A methionine on one helix of the bacterial endoribonuclease YbeY stands out at the edge of the site considered here, which extends across neighbouring strands to an acidic loop. YbeY is the target, and the binder is a 66-residue miniprotein that meets it mainly through its second and third helices. All structures and binding outcomes here are computed, not measured.

Target sequence: MPLLINDSNIKIKSINKTLLKKTLIKTMEYLNIENRHIDITFINDSQMKMLNRKYAKKNISTDVLSFSVEGYDKELLGNIFISLNYAKKNTFNNSNSLVKEVKILCIHGILHLLGYDHSNKKSEKVMFDLQEKLYEKFR

Starting binder: MFIKALEKKDVESIVKSKNPDLIDLLYSIMKDMRNDPEVTEKDFVLRIRSVVSIFGKDAELLIELL

This is the structural model for those sequences.
């Protein structure tokens, strides 16, 4: 099973989970990772702060954290944790719908699991151009 | 560790006192995996190893009780 969306911790009530999963699986197929496994979990602000403080030493974020599986496991890609409250706050700043913001954060997390980063202007452009392309292709 | 000599409620209390946000998160992740009919036993074990790789001993002790 390529994608598990864990929403019993924080429910995504205003987002159709089935449609979100379908969109993200199509994104994974385009990226040639549909045979890999990704888990996405929605978390609250306290849980995001806890993850940043204790577990995300070099990959600190307020809205999305990605944890790659270390070693040689060919089936698992990793885990993505998304703060639903920060996603909601972002919609006030950028005029995106909550659905659009959540899709973008999921894609962002997937690209981080694949080794994309935004540590300099060149890598940032490559990653964000691909992120926008993927969102628009499978919106 | 001495985890096997303790009752489940005692372990949960110890974990909750140290990291209450983690226990809530792990319970919800485990619940979603167990309730998803597409998650096989092999798939469950693989995904549990992923969770343990992130959280280490903090998750390992709790997961053995669940």
């Amino acid at each position: 099973m390529p994608l598990l969306i864990n929403d019993s911790n924080i429910k995504i009530k205003s987002i159709n989970k089935t449609l979100l999963k379908k969109t993200l699986i199509k994104t994974m197929e385009y990226l040639n990772i549909e045979n890999r496994h990704i888990d996405i979990t929605f978390i609250n602000d306290s849980q995001m702060k806890m993850l940043n403080r204790k577990y995300a030493k070099k990959n600190i974020s307020t809205d999305v954290l990605s944890f790659s599986v270390e070693g040689y496991d060919k089936e698992l890609l990793g885990n993505i944790f998304i703060s639903l409250n920060y996603a909601k706050k972002n919609t006030f700043n950028n005029s995106n719908s909550l659905v659009k913001e959540v899709k973008i954060l999921c894609i962002h997390g997937i690209l981080h699991l694949l080794g994309y980063d935004h540590s300099n202007k060149k890598s940032e452009k490559v990653m964000f151009d691909l992120q926008e392309k993927l969102y628009e292709k499978f919106r | 560790m001495f985890i096997k000599a303790l009752e489940k409620k005692d372990v949960e209390s110890i974990v909750k006192s140290k990291n209450p946000d983690l226990i809530d998160l792990l319970y919800s992740i485990m619940k979603d995996m167990r309730n998803d009919p597409e998650v096989t036993e092999k798939d469950f074990v693989l995904r549990i190893r992923s969770v343990v790789s992130i959280f280490g001993k903090d998750a390992e002790l709790l997961i053995e009780l669940l």

Every substitution is in the binder, and each variant is built on and compared with the best design so far.

## Variant 1: L25E, D36R, L46F

In the starting binder, L25 rests against target L51 and F81, D36 against target L4, and L46 against target E75 and L76. True or false: together, L25E, D36R and L46F change predicted binding very little.

False; predicted binding deteriorates sharply, and the starting design stays. No reliable bound arrangement emerges, so new contacts cannot be described. Placing a charge against the target's nonpolar L51 and F81 is a plausible cost, but the three effects cannot be separated.

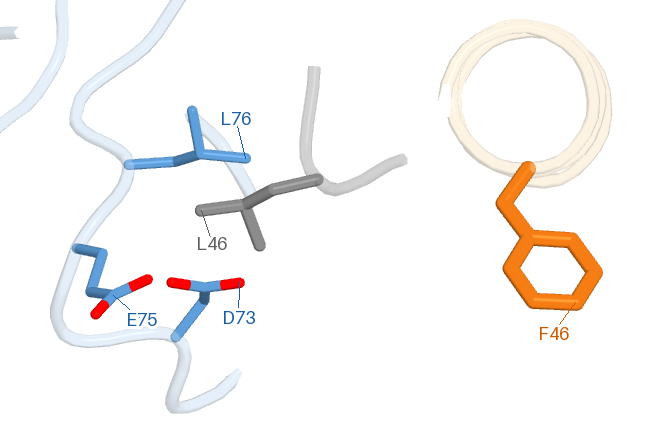
L46F, overlaid on the earlier design's pose, with the old side chain in gray, the new one in orange and target D73, E75 and L76 in blue. Each close-up shows one of several predicted models, with close polar atoms joined by dashes; some don't hold up in repeat predictions, and the text doesn't count them.

## Variant 2: D43Q

Binder D43, in helix 3, only grazes target M1 and H37. Is D43Q expected to favour or disfavour binding?

It favours binding in the prediction and is carried forward. Q43 settles against target H37. Elsewhere, binder K42 gains a salt bridge to target E75 and binder D21 a backbone hydrogen bond to target Q47, while binder N19 eases away from target M50. Glutamine may help by reaching further and by removing a negative charge from a helix that faces acidic target residues.

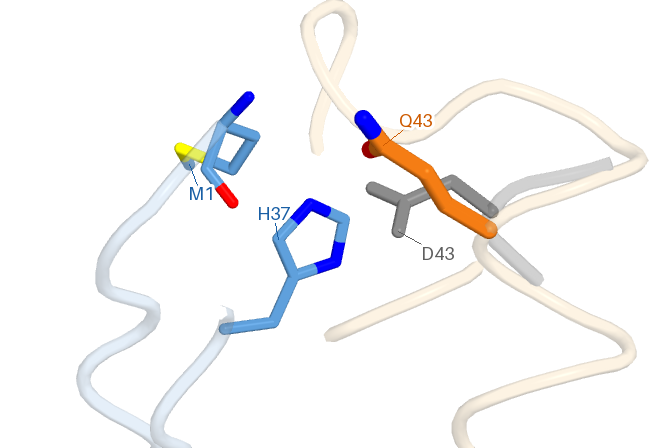
D43Q beside target M1 and H37.

## Variant 3: N19D, S28G, L46K

The binder's loop residue N19 now just brushes target M50. Its S28, in helix 2, makes a backbone hydrogen bond to target S8 and touches N9, while its L46 lies against target E75 and L76. Which better describes the variant with N19D, S28G and L46K: a stronger predicted binder than the best design so far, or a weaker one?

A stronger predicted binder, and all three substitutions are kept. D19 touches target M50 and forms a salt bridge with R53. K46 pairs with target D73 and E75 while still touching L76, and binder K42 gives up its bridge to E75. G28 has little contact with the target. Matching charges at both ends of the site could explain the gain, though no single substitution can take the credit.

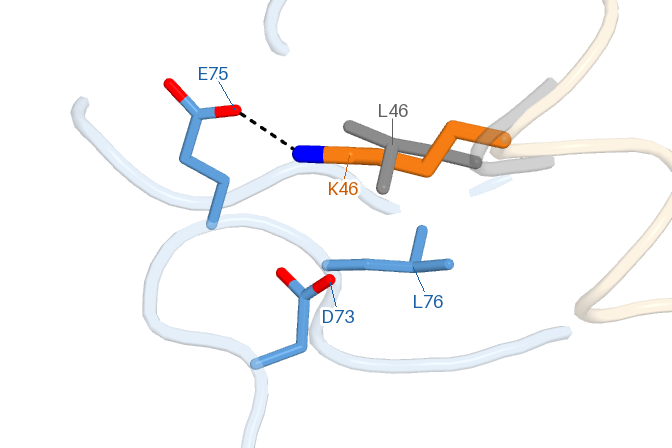
L46K beside target D73, E75 and L76.

## Variant 4: D19G, L25A, R47E

Binder D19 contacts target M50 and R53, and binder L25 contacts target N9 and F81. Binder R47, in helix 3, forms a salt bridge with target D39, hydrogen-bonds to H37 and the backbone of M1, and leans on L4. Is the variant with D19G, L25A and R47E predicted to bind more strongly?

No, it is predicted to bind far more weakly and is set aside. Its position on the target is too uncertain to show contacts. Glutamate at 47 would probably repel target D39, and the other substitutions remove interacting side-chain atoms, so any of them could contribute.

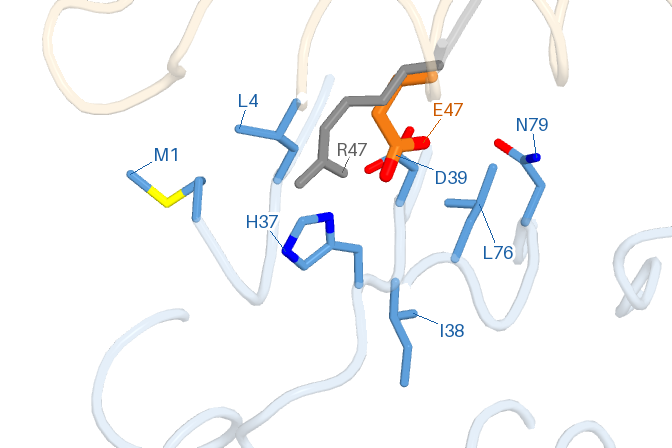
R47E, overlaid on the earlier design's pose, with target residues including M1, L4, H37 and D39.

## Variant 5: I54V

Binder I54, in helix 3, sits against the target's strand residues F67, N79 and F81. True or false: I54V changes predicted binding very little.

True, so I54 stays. Valine, one carbon smaller, loses the contact with target F81 but keeps F67 and N79. A branched nonpolar side chain of either size seems sufficient here.

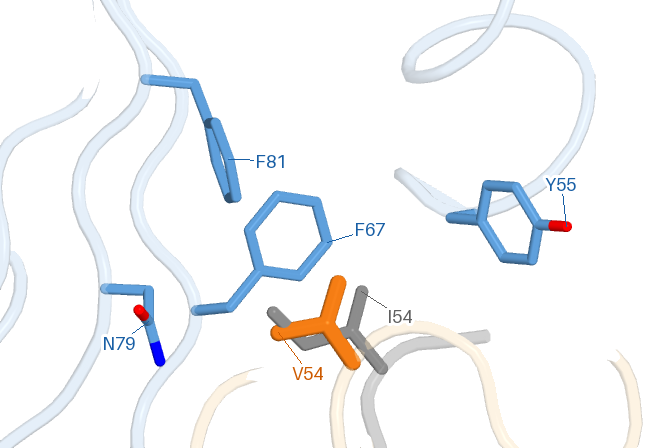
I54V among target Y55, F67, N79 and F81.

## Variant 6: K31Y

Binder K31, in helix 2, makes only glancing contact with target S8. Does K31Y favour or disfavour modelled binding?

It does neither, and K31 is retained. Tyrosine also just skims target S8, which suggests that the position is too peripheral for an aromatic ring to add much.

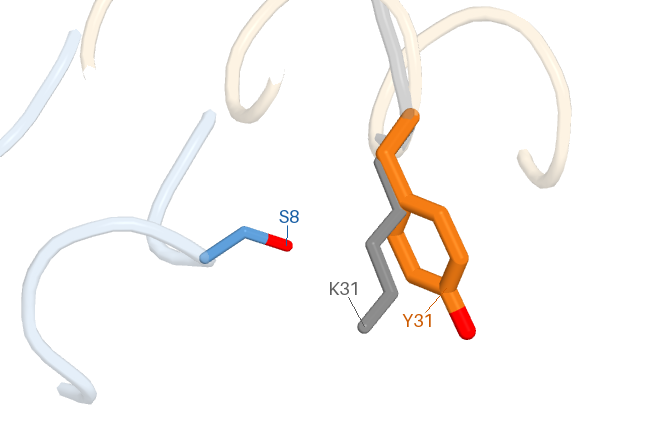
K31Y near target S8.

## Variant 7: L22D

Binder L22, in helix 2, lies against target M50. Is the L22D variant better described as a stronger or a weaker predicted binder?

A much weaker one in the prediction, so L22 stays. D22 forms a salt bridge with target K54 and a hydrogen bond with Y55, but leaves M50. Binder D19 also loses M50, and binder D21 trades its contacts with target S46 for a salt bridge to R53. The new polar contacts apparently cannot repay the loss of nonpolar cover on the methionine and the cost of stripping water from a carboxylate.

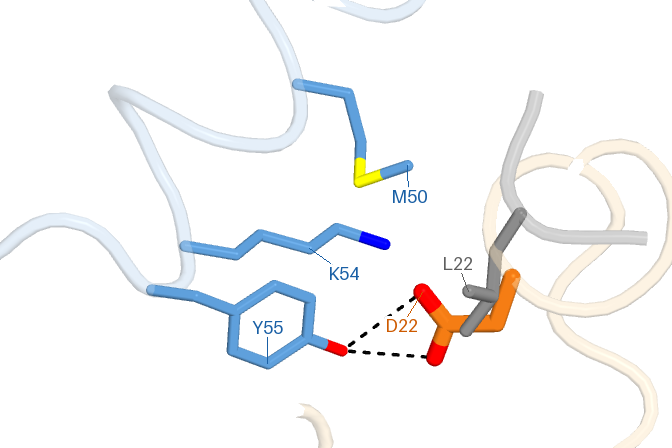
L22D with target M50, K54 and Y55.

## Variant 8: I29V

Binder I29, in helix 2, touches T41 on a target strand. Is the I29V variant predicted to bind more strongly?

No, it appears comparable and is not adopted. Valine still reaches T41, and binder L25 picks up contacts with target I43 and L51, perhaps offsetting the smaller side chain.

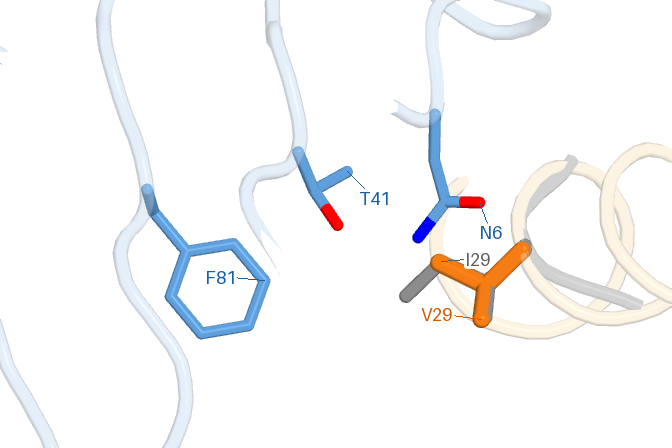
I29V with target N6, T41 and F81.

## Variant 9: L22A

L22A shortens the binder leucine that rests on target M50 without adding a charge. True or false: this changes predicted binding very little.

False; predicted binding deteriorates, and leucine is kept. Alanine still touches M50 but presumably covers less of it, and binder D19 loses its contact there. The penalty is smaller than with aspartate, consistent with a preference for nonpolar bulk at position 22.

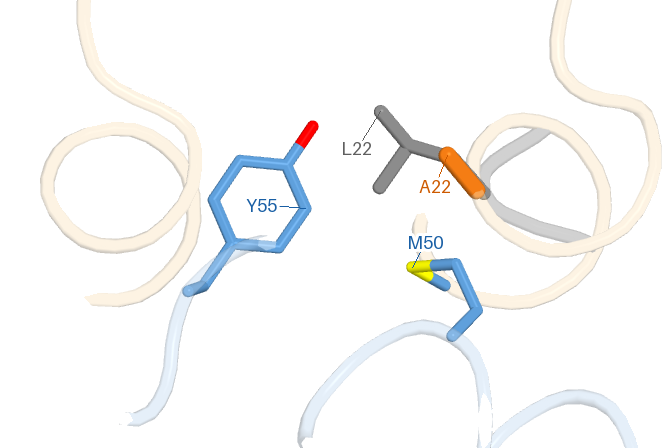
L22A beside target M50 and Y55.

## Variant 10: K46Y

Binder K46 forms salt bridges with D73 and E75 in the target's acidic loop and touches L76. Is K46Y expected to favour or disfavour binding?

Neither, in the prediction, so K46 remains. Tyrosine hydrogen-bonds to target H37 and lies against D73 and L76. These contacts may compensate for the lost salt bridges, so a positive charge does not seem essential here.

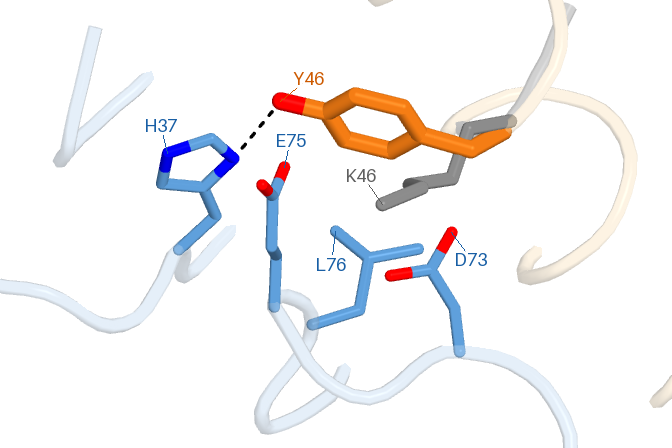
K46Y with target H37, D73, E75 and L76.

## Variant 11: E38H

E38, in a binder loop, touches target M1 and forms a salt bridge with target K21. Does E38H give a stronger predicted binder or a weaker one?

Neither; it is predicted to bind equivalently, and E38 stays. Histidine keeps the M1 contact without the salt bridge. That pairing may be worth little, as is common for charges exposed to water.

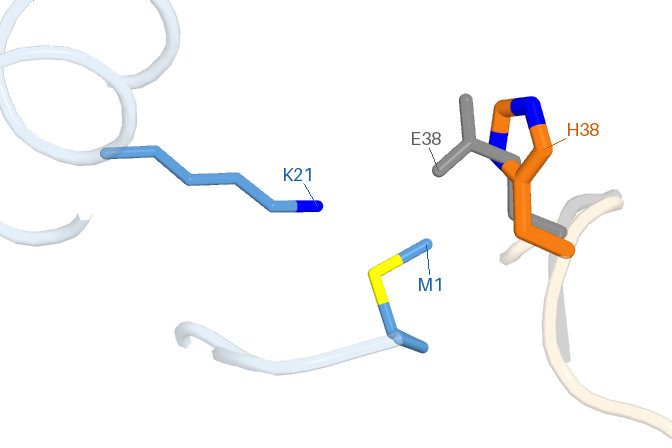
E38H near target M1 and K21.

## Variant 12: K46R

K46R puts a different positive side chain in place of the binder lysine that meets target D73, E75 and L76. Is this variant predicted to bind more strongly?

No, it appears comparable, and lysine is retained. Arginine makes the same salt bridges and rests against target E75 and L76, so it probably does much the same job.

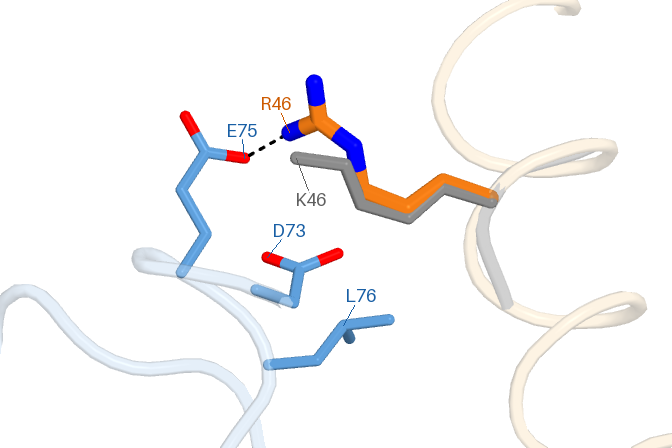
K46R beside target D73, E75 and L76.

## Variant 13: D19I, D36W, D58I

Among the binder's loop aspartates, D19 contacts target M50 and R53, D36 grazes target L4, and D58 pairs with target K54 and hydrogen-bonds to Y55. True or false: D19I, D36W and D58I together change predicted binding very little.

False; predicted binding falls steeply, and the variant is dropped. It has no dependable modelled placement on the target. Isoleucines cannot form salt bridges with the basic target helix, which may matter, but the bulky tryptophan could also be responsible.

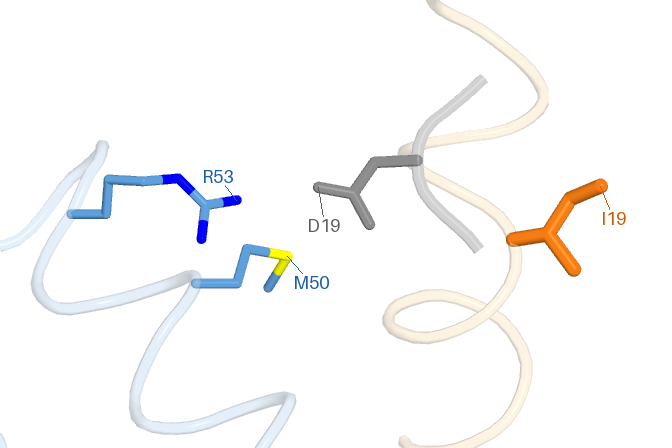
D19I, overlaid on the earlier design's pose, with target M50 and R53.

## Variant 14: L22A, V39T, D58N

Binder L22 touches target M50, the binder's loop residue V39 touches target L4, and binder D58 engages target K54 and Y55. Do L22A, V39T and D58N together favour or disfavour modelled binding?

They disfavour it, and none is kept. A22 still meets M50, T39 leaves L4 and only brushes target M1, and N58 holds no lasting contact. Since L22A alone also lowers predicted binding, it may account for much of this result, leaving the cost of the other two unclear.

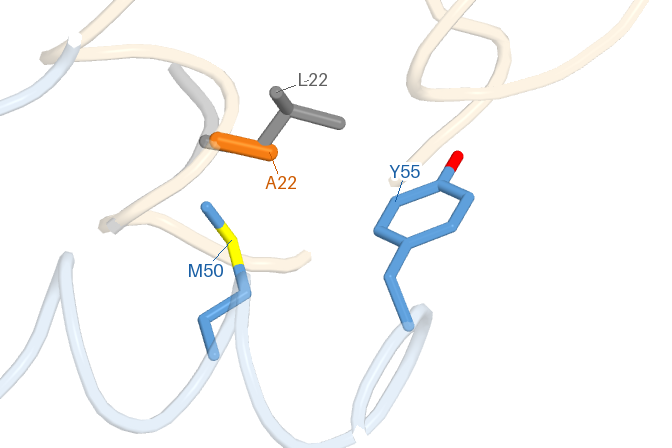
L22A with target M50 and Y55.

## Variant 15: L22Y, D32W, S50D

Binder L22 lies on target M50, and binder S50, in helix 3, hydrogen-bonds to target N79. Binder D32, in helix 2, touches target N6 and hydrogen-bonds to S8 and the backbone of D7 and S8, despite D7's like charge. Is the variant with L22Y, D32W and S50D predicted to bind more strongly?

No, it is predicted to bind far more weakly and is discarded. With no trustworthy complex to inspect, the cause remains open. Tryptophan could disrupt the hydrogen bonds to the target loop, aspartate could bury a charge, and tyrosine could crowd M50.

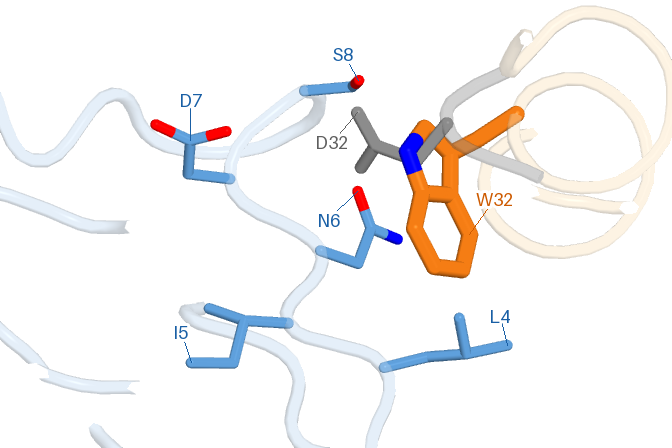
D32W, overlaid on the earlier design's pose, with target L4, I5, N6, D7 and S8.

## Variant 16: K31E

K31E reverses the charge of a binder residue that scarcely reaches target S8. True or false: predicted binding changes very little.

True, and K31 stays. Glutamate makes the same faint contact as lysine and tyrosine, supporting the inference that this side chain contributes little to the interface.

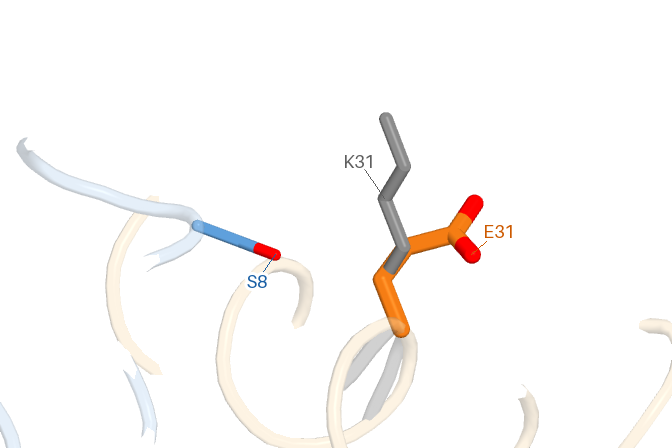
K31E near target S8.

## What this target wants

The best design overall is variant 3, which carries N19D, S28G, D43Q and L46K and is predicted to bind far better than the starting binder.

Final binder: MFIKALEKKDVESIVKSKDPDLIDLLYGIMKDMRNDPEVTEKQFVKRIRSVVSIFGKDAELLIELL

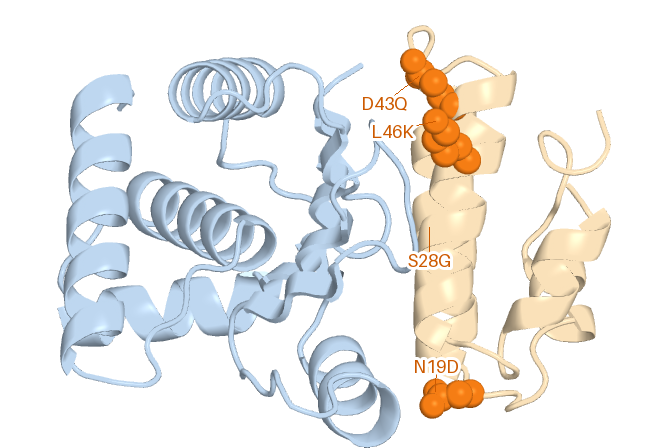
The final complex, with the target in pale blue, the binder in pale orange and the side chains that differ from the start as orange spheres.

The predictions favour a nonpolar core to the interface: binder L22 on target M50, L25 on target F81, I29 on target T41, I54 on target F67 and F81, and F55 on target L51 and Y55. The evidence is clearest at position 22, where leucine outperforms alanine and greatly outperforms aspartate. Valine is tolerated at 29 and 54, while F55 is untested.

Around this core, the favoured design places acidic D19 and D58 opposite target R53 and K54, and R47 opposite target D39. Binder D21, D32 and S50 supply hydrogen bonds. Support for these choices comes from modelled contacts and combined substitutions, so their individual worth is uncertain. Glutamine is favoured over aspartate at 43. Lysine, arginine and tyrosine serve comparably at 46, position 38 accepts histidine, and position 31 tolerates either charge or a ring.

The predictions argue against shrinking L22 or making it acidic, even when new polar contacts result. They also disfavour the combinations that put acids at binder positions 25, 47 or 50, or that replace several interface aspartates with bulky nonpolar side chains.